# Editing a minibinder against a HEAT repeat protein

The target is a HEAT repeat domain-containing protein from a Cloacimonadota bacterium, and the sequence used may be one domain of it. Its site is mostly helical, with nonpolar surfaces interspersed with polar and charged side chains.

Target: MKKDIKEEFIHLSLRYIDGIKNGPLSRSNAACKKLRQICKVKCESDDKGHKFFSELIAHDEPAVRLWAATFLYLSDPIAATAEFQALEKLRVSHVSAFAFGSLLDIKNGNYKIIFD

Starting binder, 69 residues: MSEEKILELLRAFIKYLIKEGLTFSEMQNDVKSFIQYLLRRFNKDVDKDTVDELYEKSLDIYAEVKEEQ

Here is the predicted structure of the unmutated complex.
Amino acid sequence: MKKDIKEEFIHLSLRYIDGIKNGPLSRSNAACKKLRQICKVKCESDDKGHKFFSELIAHDEPAVRLWAATFLYLSDPIAATAEFQALEKLRVSHVSAFAFGSLLDIKNGNYKIIFD
Amino acid sequence: MSEEKILELLRAFIKYLIKEGLTFSEMQNDVKSFIQYLLRRFNKDVDKDTVDELYEKSLDIYAEVKEEQ
Repeated sequence: MKKDIKEEFIHLSLRYIDGIKNGPLSRSNAACKKLRQICKVKCESDDKGHKFFSELIAHDEPAVRLWAATFLYLSDPIAATAEFQALEKLRVSHVSAFAFGSLLDIKNGNYKIIFD
Repeated sequence: MSEEKILELLRAFIKYLIKEGLTFSEMQNDVKSFIQYLLRRFNKDVDKDTVDELYEKSLDIYAEVKEEQ
């Protein structure tokens, strides 16, 4: 059966935040690396992942929206910034801290997407 | 990326949390979470010892920021 990349993105986003909350940190490190790997493919597509990430920023889980916004910035920085702003105001510990850092980089002109 | 840049960003985050009305005891999890973000932002694996080391420096940063206000 062919893997659903959207479901893999969702799973990895949730695994990322689980490692932050419950440990081990190595789980979050691995999830982050895999997210960057699969998202590089989407960012290199014709629409730079716009459709893929725009659908994911509507997800119920804040961790999924966070990672979607991170990569959506390449194709739609206005929408990505708006989602980071919403996530910052949500005050969900790590998700909001991550969003704050992303917004700070955007304000300072230092935002970059890391694909490794 | 130097430790100086990490501490600069950490200072900006602590300023934000003080403005939001948190005491240092109330911001512990937020600060540790932001440190984890910073390590990943600079393409480093996150480990507990490094998080704890940077967290210990955050108290000094908090005191400095409070004195400036």

The binder meets the site with two helices and a loop. All structures and effects on binding here are computed predictions, not measurements. Each trial edits the incumbent, the best design so far, and is compared with it.

## Trial 1: Phe13 to His, Asp30 to Ser

Binder Phe13, in the first helix, rests against target Ala97 and Phe100, while Asp30, in the second, grazes target Ser93 and Ala97. The pair of edits is predicted to be affinity-reducing.

Both replacements keep the same neighbours, but binder Leu9 leaves target Leu104, and binder Ser33 loses hydrogen bonds to target Ser93 and His94. Either edit could be responsible.

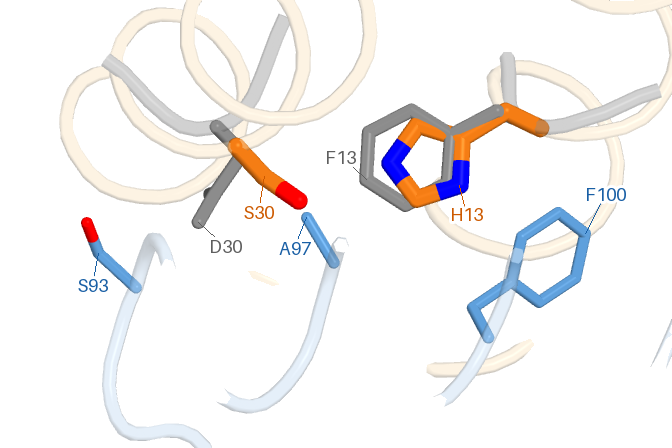
Phe13 to His and Asp30 to Ser near target Ser93, Ala97 and Phe100, with old side chains gray, new ones orange and target residues blue. Here and below, any dashes link polar atoms that lie close in one sampled model; the text follows the consensus of the predictions, so the two can differ.

## Trial 2: Arg40 to Gln, Asn43 to Gln

Binder Arg40, in the second helix, lies against target Tyr16, Ser28 and Cys32 and hydrogen-bonds to Asn29. The binder's loop residue Asn43 skims target Arg36, Ile114 and Asp116. Should these edits be made, predicted recognition will deteriorate.

Gln40 hydrogen-bonds to target Tyr16 and Asn29 but gives up packing against Ser28 and Cys32, and Gln43 finds no lasting partner. The lost contacts may outweigh the added bond.

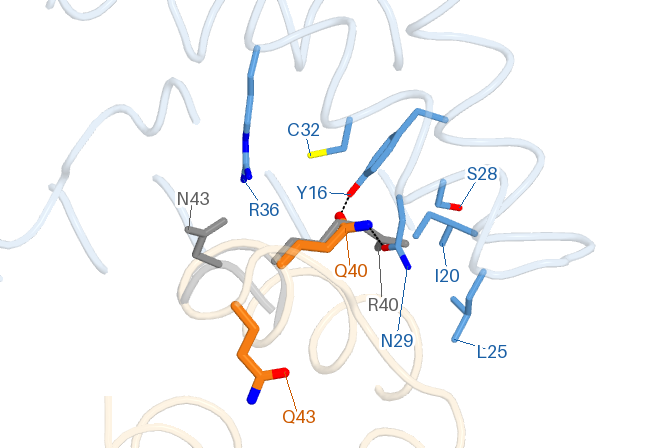
Arg40 to Gln and Asn43 to Gln, with target Tyr16, Ser28, Asn29, Cys32 and Arg36.

## Trial 3: Leu9 to Ile, Asp47 to Pro

Binder Leu9, in the first helix, meets target Leu104, and Asp47, in the binder's loop, brushes target Leu25. Predicted binding with these edits worsens sharply.

The binder cannot be placed reliably, so contacts offer no explanation. Isoleucine's branching or proline's rigidity might disturb the backbone.

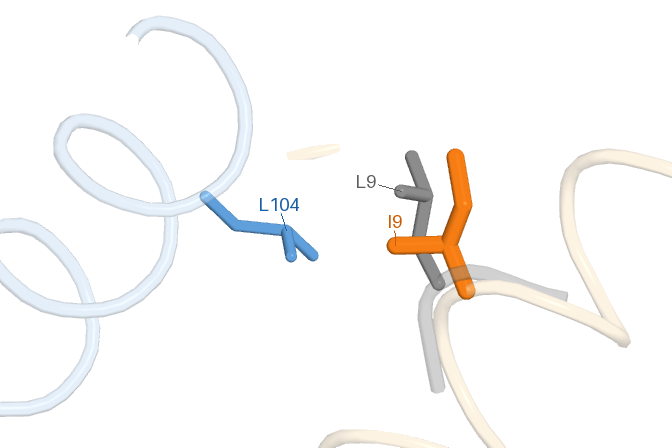
Leu9 to Ile beside target Leu104.

## Trial 4: Phe13 to His

This edit alone changes the binder ring lying against target Ala97 and Phe100. The computed classification is strongly affinity-reducing.

His13 retains target Phe100 but loses Ala97, suggesting that a smaller, polar ring suits this nonpolar patch poorly. Why the penalty exceeds that of trial 1 is unclear.

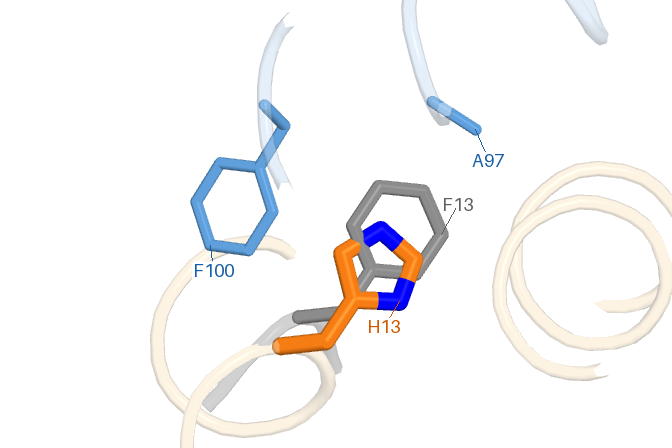
Phe13 to His beside target Ala97 and Phe100.

## Trial 5: Gln36 to Trp, Tyr37 to Ile

In the binder's second helix, Gln36 lightly touches target Ile20, Leu25 and His94. Its neighbour Tyr37 covers target Phe98 and Gly101 and hydrogen-bonds to the backbone of Gly101 and Ser102. Should both be replaced, recognition is expected to deteriorate greatly.

No dependable arrangement of the complex emerges. Isoleucine lacks tyrosine's reach and hydroxyl, and tryptophan may crowd the interface, but these effects cannot be separated.

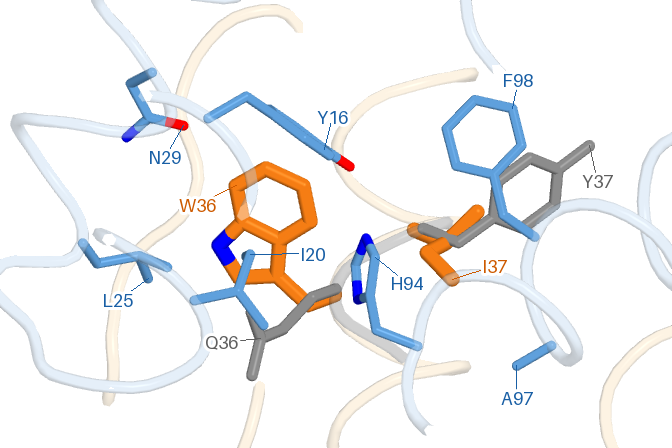
Gln36 to Trp and Tyr37 to Ile, with target Ile20, Leu25, His94 and Phe98.

## Trial 6: Ala12 to Tyr, Arg41 to Glu

Ala12, in the binder's first helix, scarcely reaches target Phe100 and Leu104. Arg41, in the second, forms a salt bridge with target Asp105. Modelled binding with these edits worsens.

Tyr12 now packs against both nonpolar neighbours, but Glu41 puts a negative charge beside target Asp105. Repulsion plausibly outweighs the added packing.

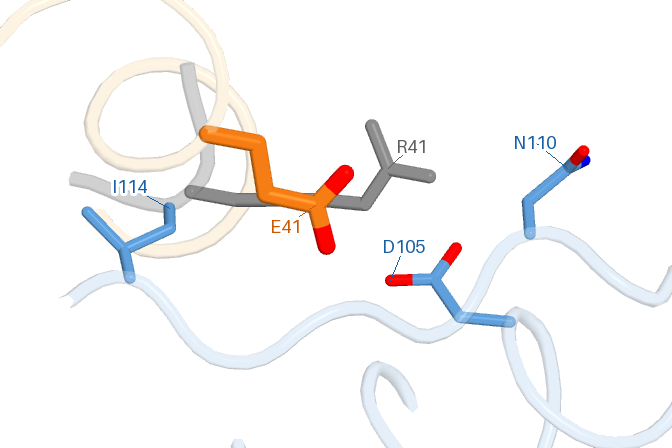
Arg41 to Glu, with target Asp105, Asn110 and Ile114.

## Trial 7: Phe13 to Trp, Asp30 to Pro

Binder Phe13 sits on target Ala97 and Phe100, with binder Asp30 at the fringe of target Ser93 and Ala97. This mutant is predicted to be affinity-reducing.

The replacements preserve those contacts, while binder Arg40 loses target Cys32. That explains little, though proline may strain the second helix or tryptophan may fit less well.

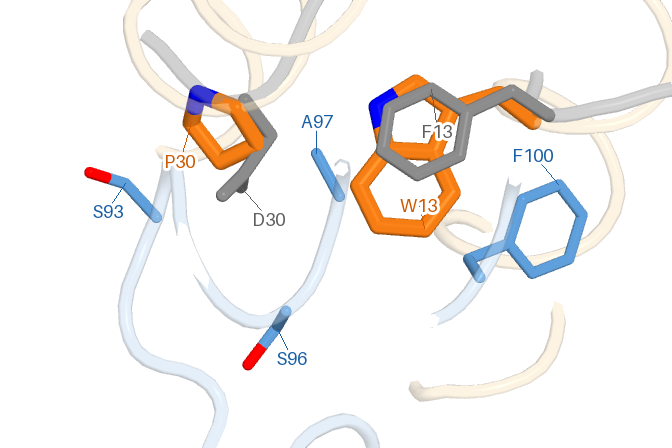
Phe13 to Trp and Asp30 to Pro, with target Ser93, Ser96, Ala97 and Phe100.

## Trial 8: Asp30 to Ser

Binder Asp30 makes only glancing contact with target Ser93 and Ala97. Should it alone become serine, predicted recognition will deteriorate.

Ser30 is similarly peripheral, near target Val92 and Ala97, and binder Tyr37 gains a hydrogen bond to target Asp105. The contacts do not explain the decline.

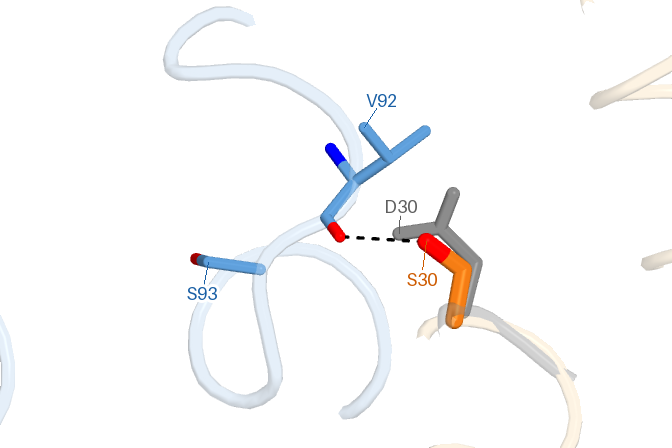
Asp30 to Ser near target Val92 and Ser93.

## Trial 9: Phe34 to Leu, Arg40 to Gln

Binder Phe34, in the second helix, covers target Ala97, Phe100 and Gly101, while binder Arg40 lies along target Tyr16, Ser28, Asn29 and Cys32. Predicted binding with these edits improves, and both enter the incumbent.

The binder shifts position. Leu34 meets target Phe98, and Gln40 hydrogen-bonds to target Tyr16, Ser28 and Asn29, its amide able both to donate and to accept. Binder Asp30 now bonds to the backbone of target His94 and rests on Ala97. The smaller side chains may permit better seating. Neither edit earns sole credit, particularly as Gln40 also appears in the unfavorable pair of trial 2.

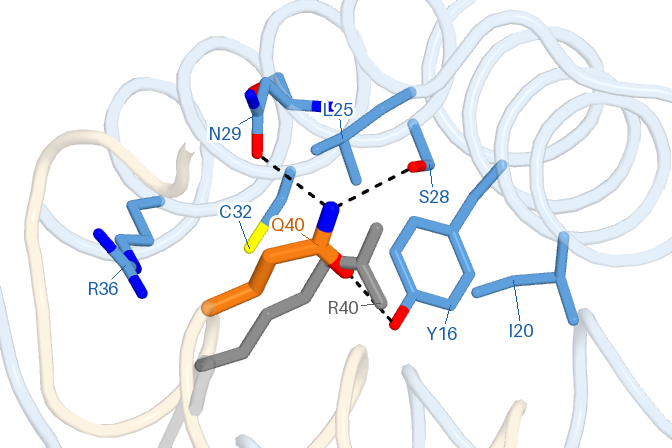
Arg40 to Gln among target Tyr16, Ser28, Asn29, Cys32 and Arg36.

## Trial 10: Phe13 to His

In the new incumbent, binder Phe13 still contacts target Ala97 and Phe100. The edit is computed to be strongly affinity-reducing.

His13 keeps both partners, but binder Asp30 loses its hold on target His94 and Ala97. A polar ring again seems a poor substitute, even where it reaches the same residues.

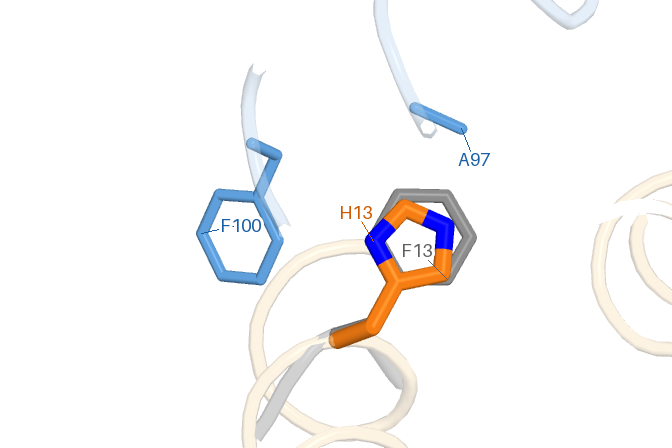
Phe13 to His, with target Ala97 and Phe100.

## Trial 11: Lys44 to Ala

Lys44, in the binder's loop, leans on target Asp116. Should it become alanine, recognition is expected to continue essentially unaltered, and the incumbent keeps lysine.

Ala44 touches target Lys33 instead. The long, charged side chain appears dispensable, or the new contact compensates.

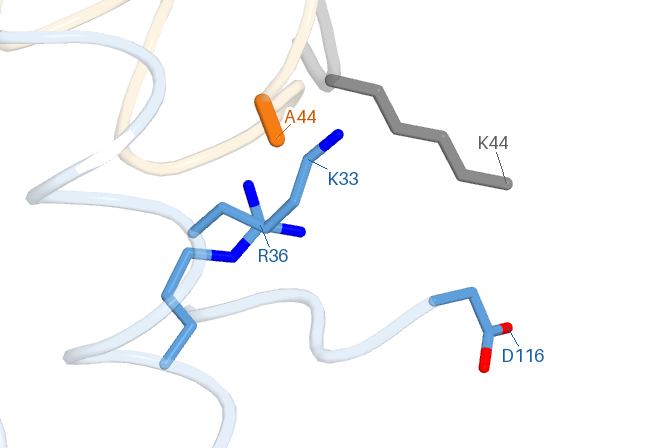
Lys44 to Ala, with target Lys33, Arg36 and Asp116.

## Trial 12: Asp30 to Ser

Binder Asp30 now hydrogen-bonds to the backbone of target His94 and packs against Ala97. Predicted binding with serine worsens severely.

The binder's placement is too uncertain to read contacts from. A larger penalty than in trial 8 is consistent with aspartate having gained an anchoring role after the shift.

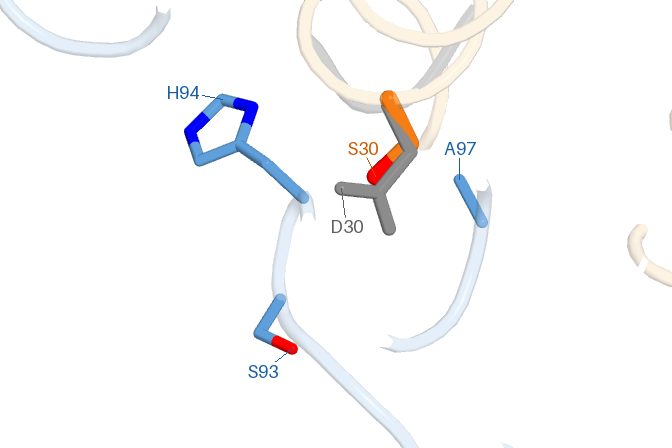
Asp30 to Ser, with target Ser93, His94 and Ala97.

## Trial 13: Leu9 to Met, Asp47 to Asn

Binder Leu9 rests on target Leu104, and binder Asp47 just reaches target Leu25. The predicted classification is strongly affinity-reducing.

Met9 spreads across target Gly101, Leu104 and Asp105, Asn47 stays marginal, and binder Asn43 gains hydrogen bonds. However, binder Asp30 loses target His94 and Ala97, and binder Leu34 loses target Phe98. The additions apparently cannot make up for loosening the second helix.

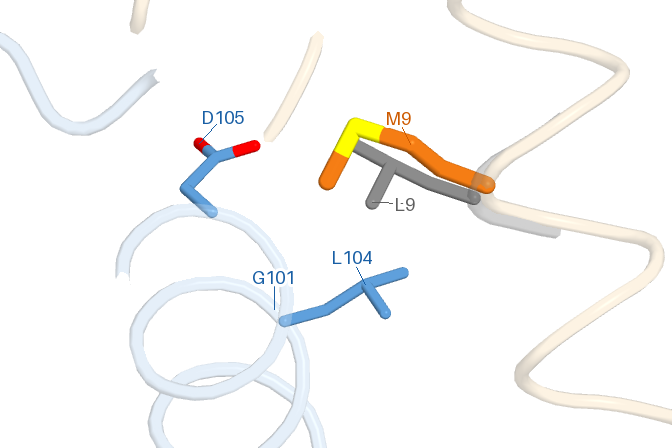
Leu9 to Met, with target Gly101, Leu104 and Asp105.

## Trial 14: Gln36 to His

Binder Gln36 lies against target Ile20 and Leu25 in the incumbent. Should it become histidine, modelled recognition will deteriorate greatly.

His36 keeps these neighbours and some packing appears elsewhere, yet binder Asp30 and Leu34 lose the same contacts as in trial 13. A rigid ring may accommodate this seating less well than flexible glutamine.

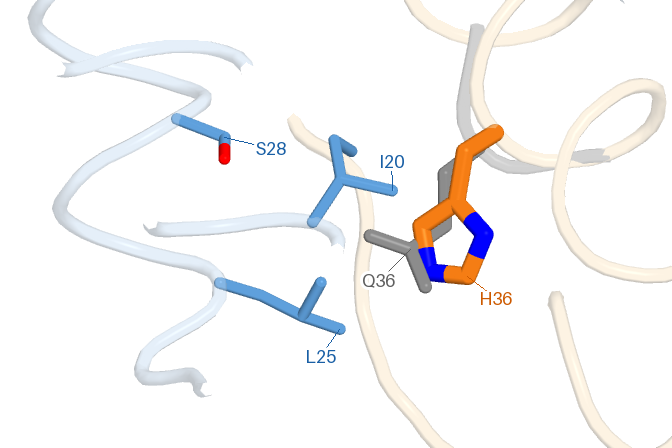
Gln36 to His, with target Ile20, Leu25 and Ser28.

## Trial 15: Leu9 to Glu, Ser33 to Gly

Binder Leu9 contacts target Leu104. Ser33, in the binder's second helix, hydrogen-bonds to target His94 and nestles against it and Phe98. Computed binding with these edits worsens sharply.

Glu9 still reaches target Leu104 but brings like charge near Asp105, while Gly33 hardly meets its neighbours. Binder Asp30 and Leu34 again lose their contacts. Repulsion, the missing hydroxyl and glycine's flexibility could each contribute.

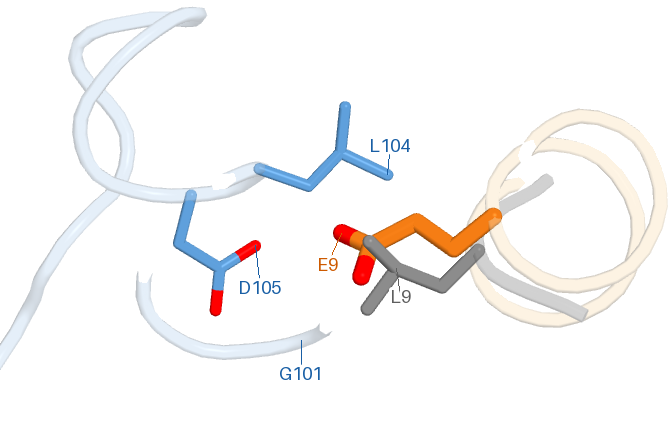
Leu9 to Glu, with target Gly101, Leu104 and Asp105.

## Trial 16: Glu20 to Arg

Glu20, in the binder's first helix, forms a salt bridge with target Arg91. The edit is predicted to be affinity-enhancing and joins the incumbent.

Arg20 packs against target Arg91 despite their shared positive charge. Arginines can stack their flat guanidinium groups, which may offset the repulsion, but the contacts alone do not explain why this beats a salt bridge.

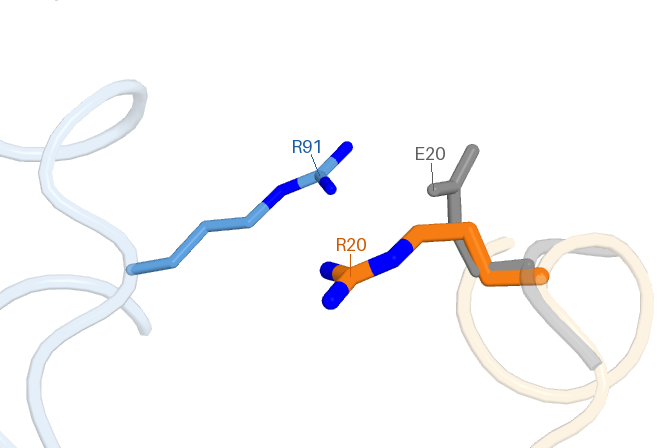
Glu20 to Arg beside target Arg91.

## Trial 17: Asp30 to Ser

With Arg20 in place, binder Asp30 still holds the backbone of target His94 and touches Ala97. Should serine replace it, predicted recognition will deteriorate steeply.

Ser30 merely brushes target Ala97, probably too short to keep the backbone bond. Binder Leu9, Tyr37 and Gln40 also lose contacts with target Gly101, Thr70 and Cys32, respectively.

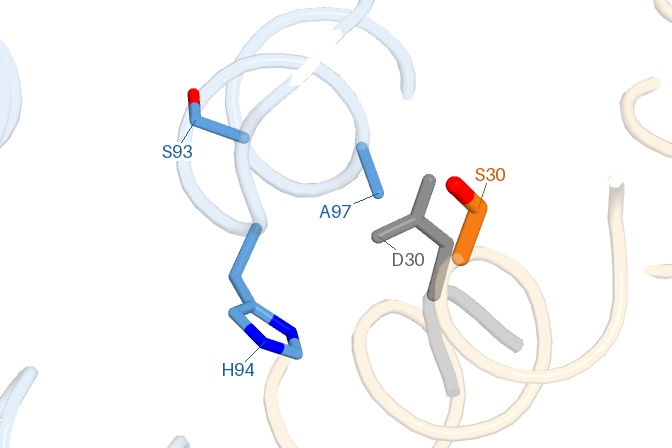
Asp30 to Ser near target Ser93, His94 and Ala97.

## The resulting design

The best design comes from trial 16 and carries Glu20 to Arg, Phe34 to Leu and Arg40 to Gln. It is predicted to bind far better than the start, with a confidently modelled interface.

Final binder: MSEEKILELLRAFIKYLIKRGLTFSEMQNDVKSLIQYLLQRFNKDVDKDTVDELYEKSLDIYAEVKEEQ

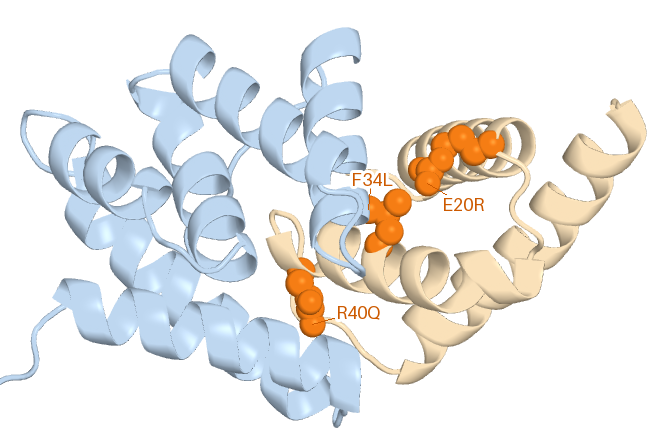
The whole final complex, with the target pale blue, the binder pale orange and side chains that differ from the start as orange spheres.

## What this target wants from a binder

The predictions favor a closely seated second helix. On the binder, that means aspartate at 30 for the backbone of target His94, a small hydrogen-bonding residue at 33, and flexible glutamine at 36. Leucine at 34 and glutamine at 40 are favored together, the former against target Ala97 and Phe98, the latter bonding to target Tyr16, Ser28 and Asn29. Binder Tyr37 fits among target Tyr16, Leu66, Trp67 and Phe98 while bonding to Thr70 and Ser102, and binder Arg41 pairs with target Asp105. The binder's loop adds Phe42, never edited, against target Thr70 and Tyr111 through Ile114.

On the binder's first helix, the predictions favor leucine at 9 and phenylalanine at 13 for the nonpolar surface around target Ala97, Phe100 and Leu104, plus arginine at 20 beside target Arg91.

They disfavor histidine at binder positions 13 and 36 and serine at 30. Paired edits also caution, less directly, against acidic residues near target Asp105 and against proline or glycine in the second helix. Extra contacts elsewhere bring no predicted benefit when those of binder Asp30 and Leu34 are lost.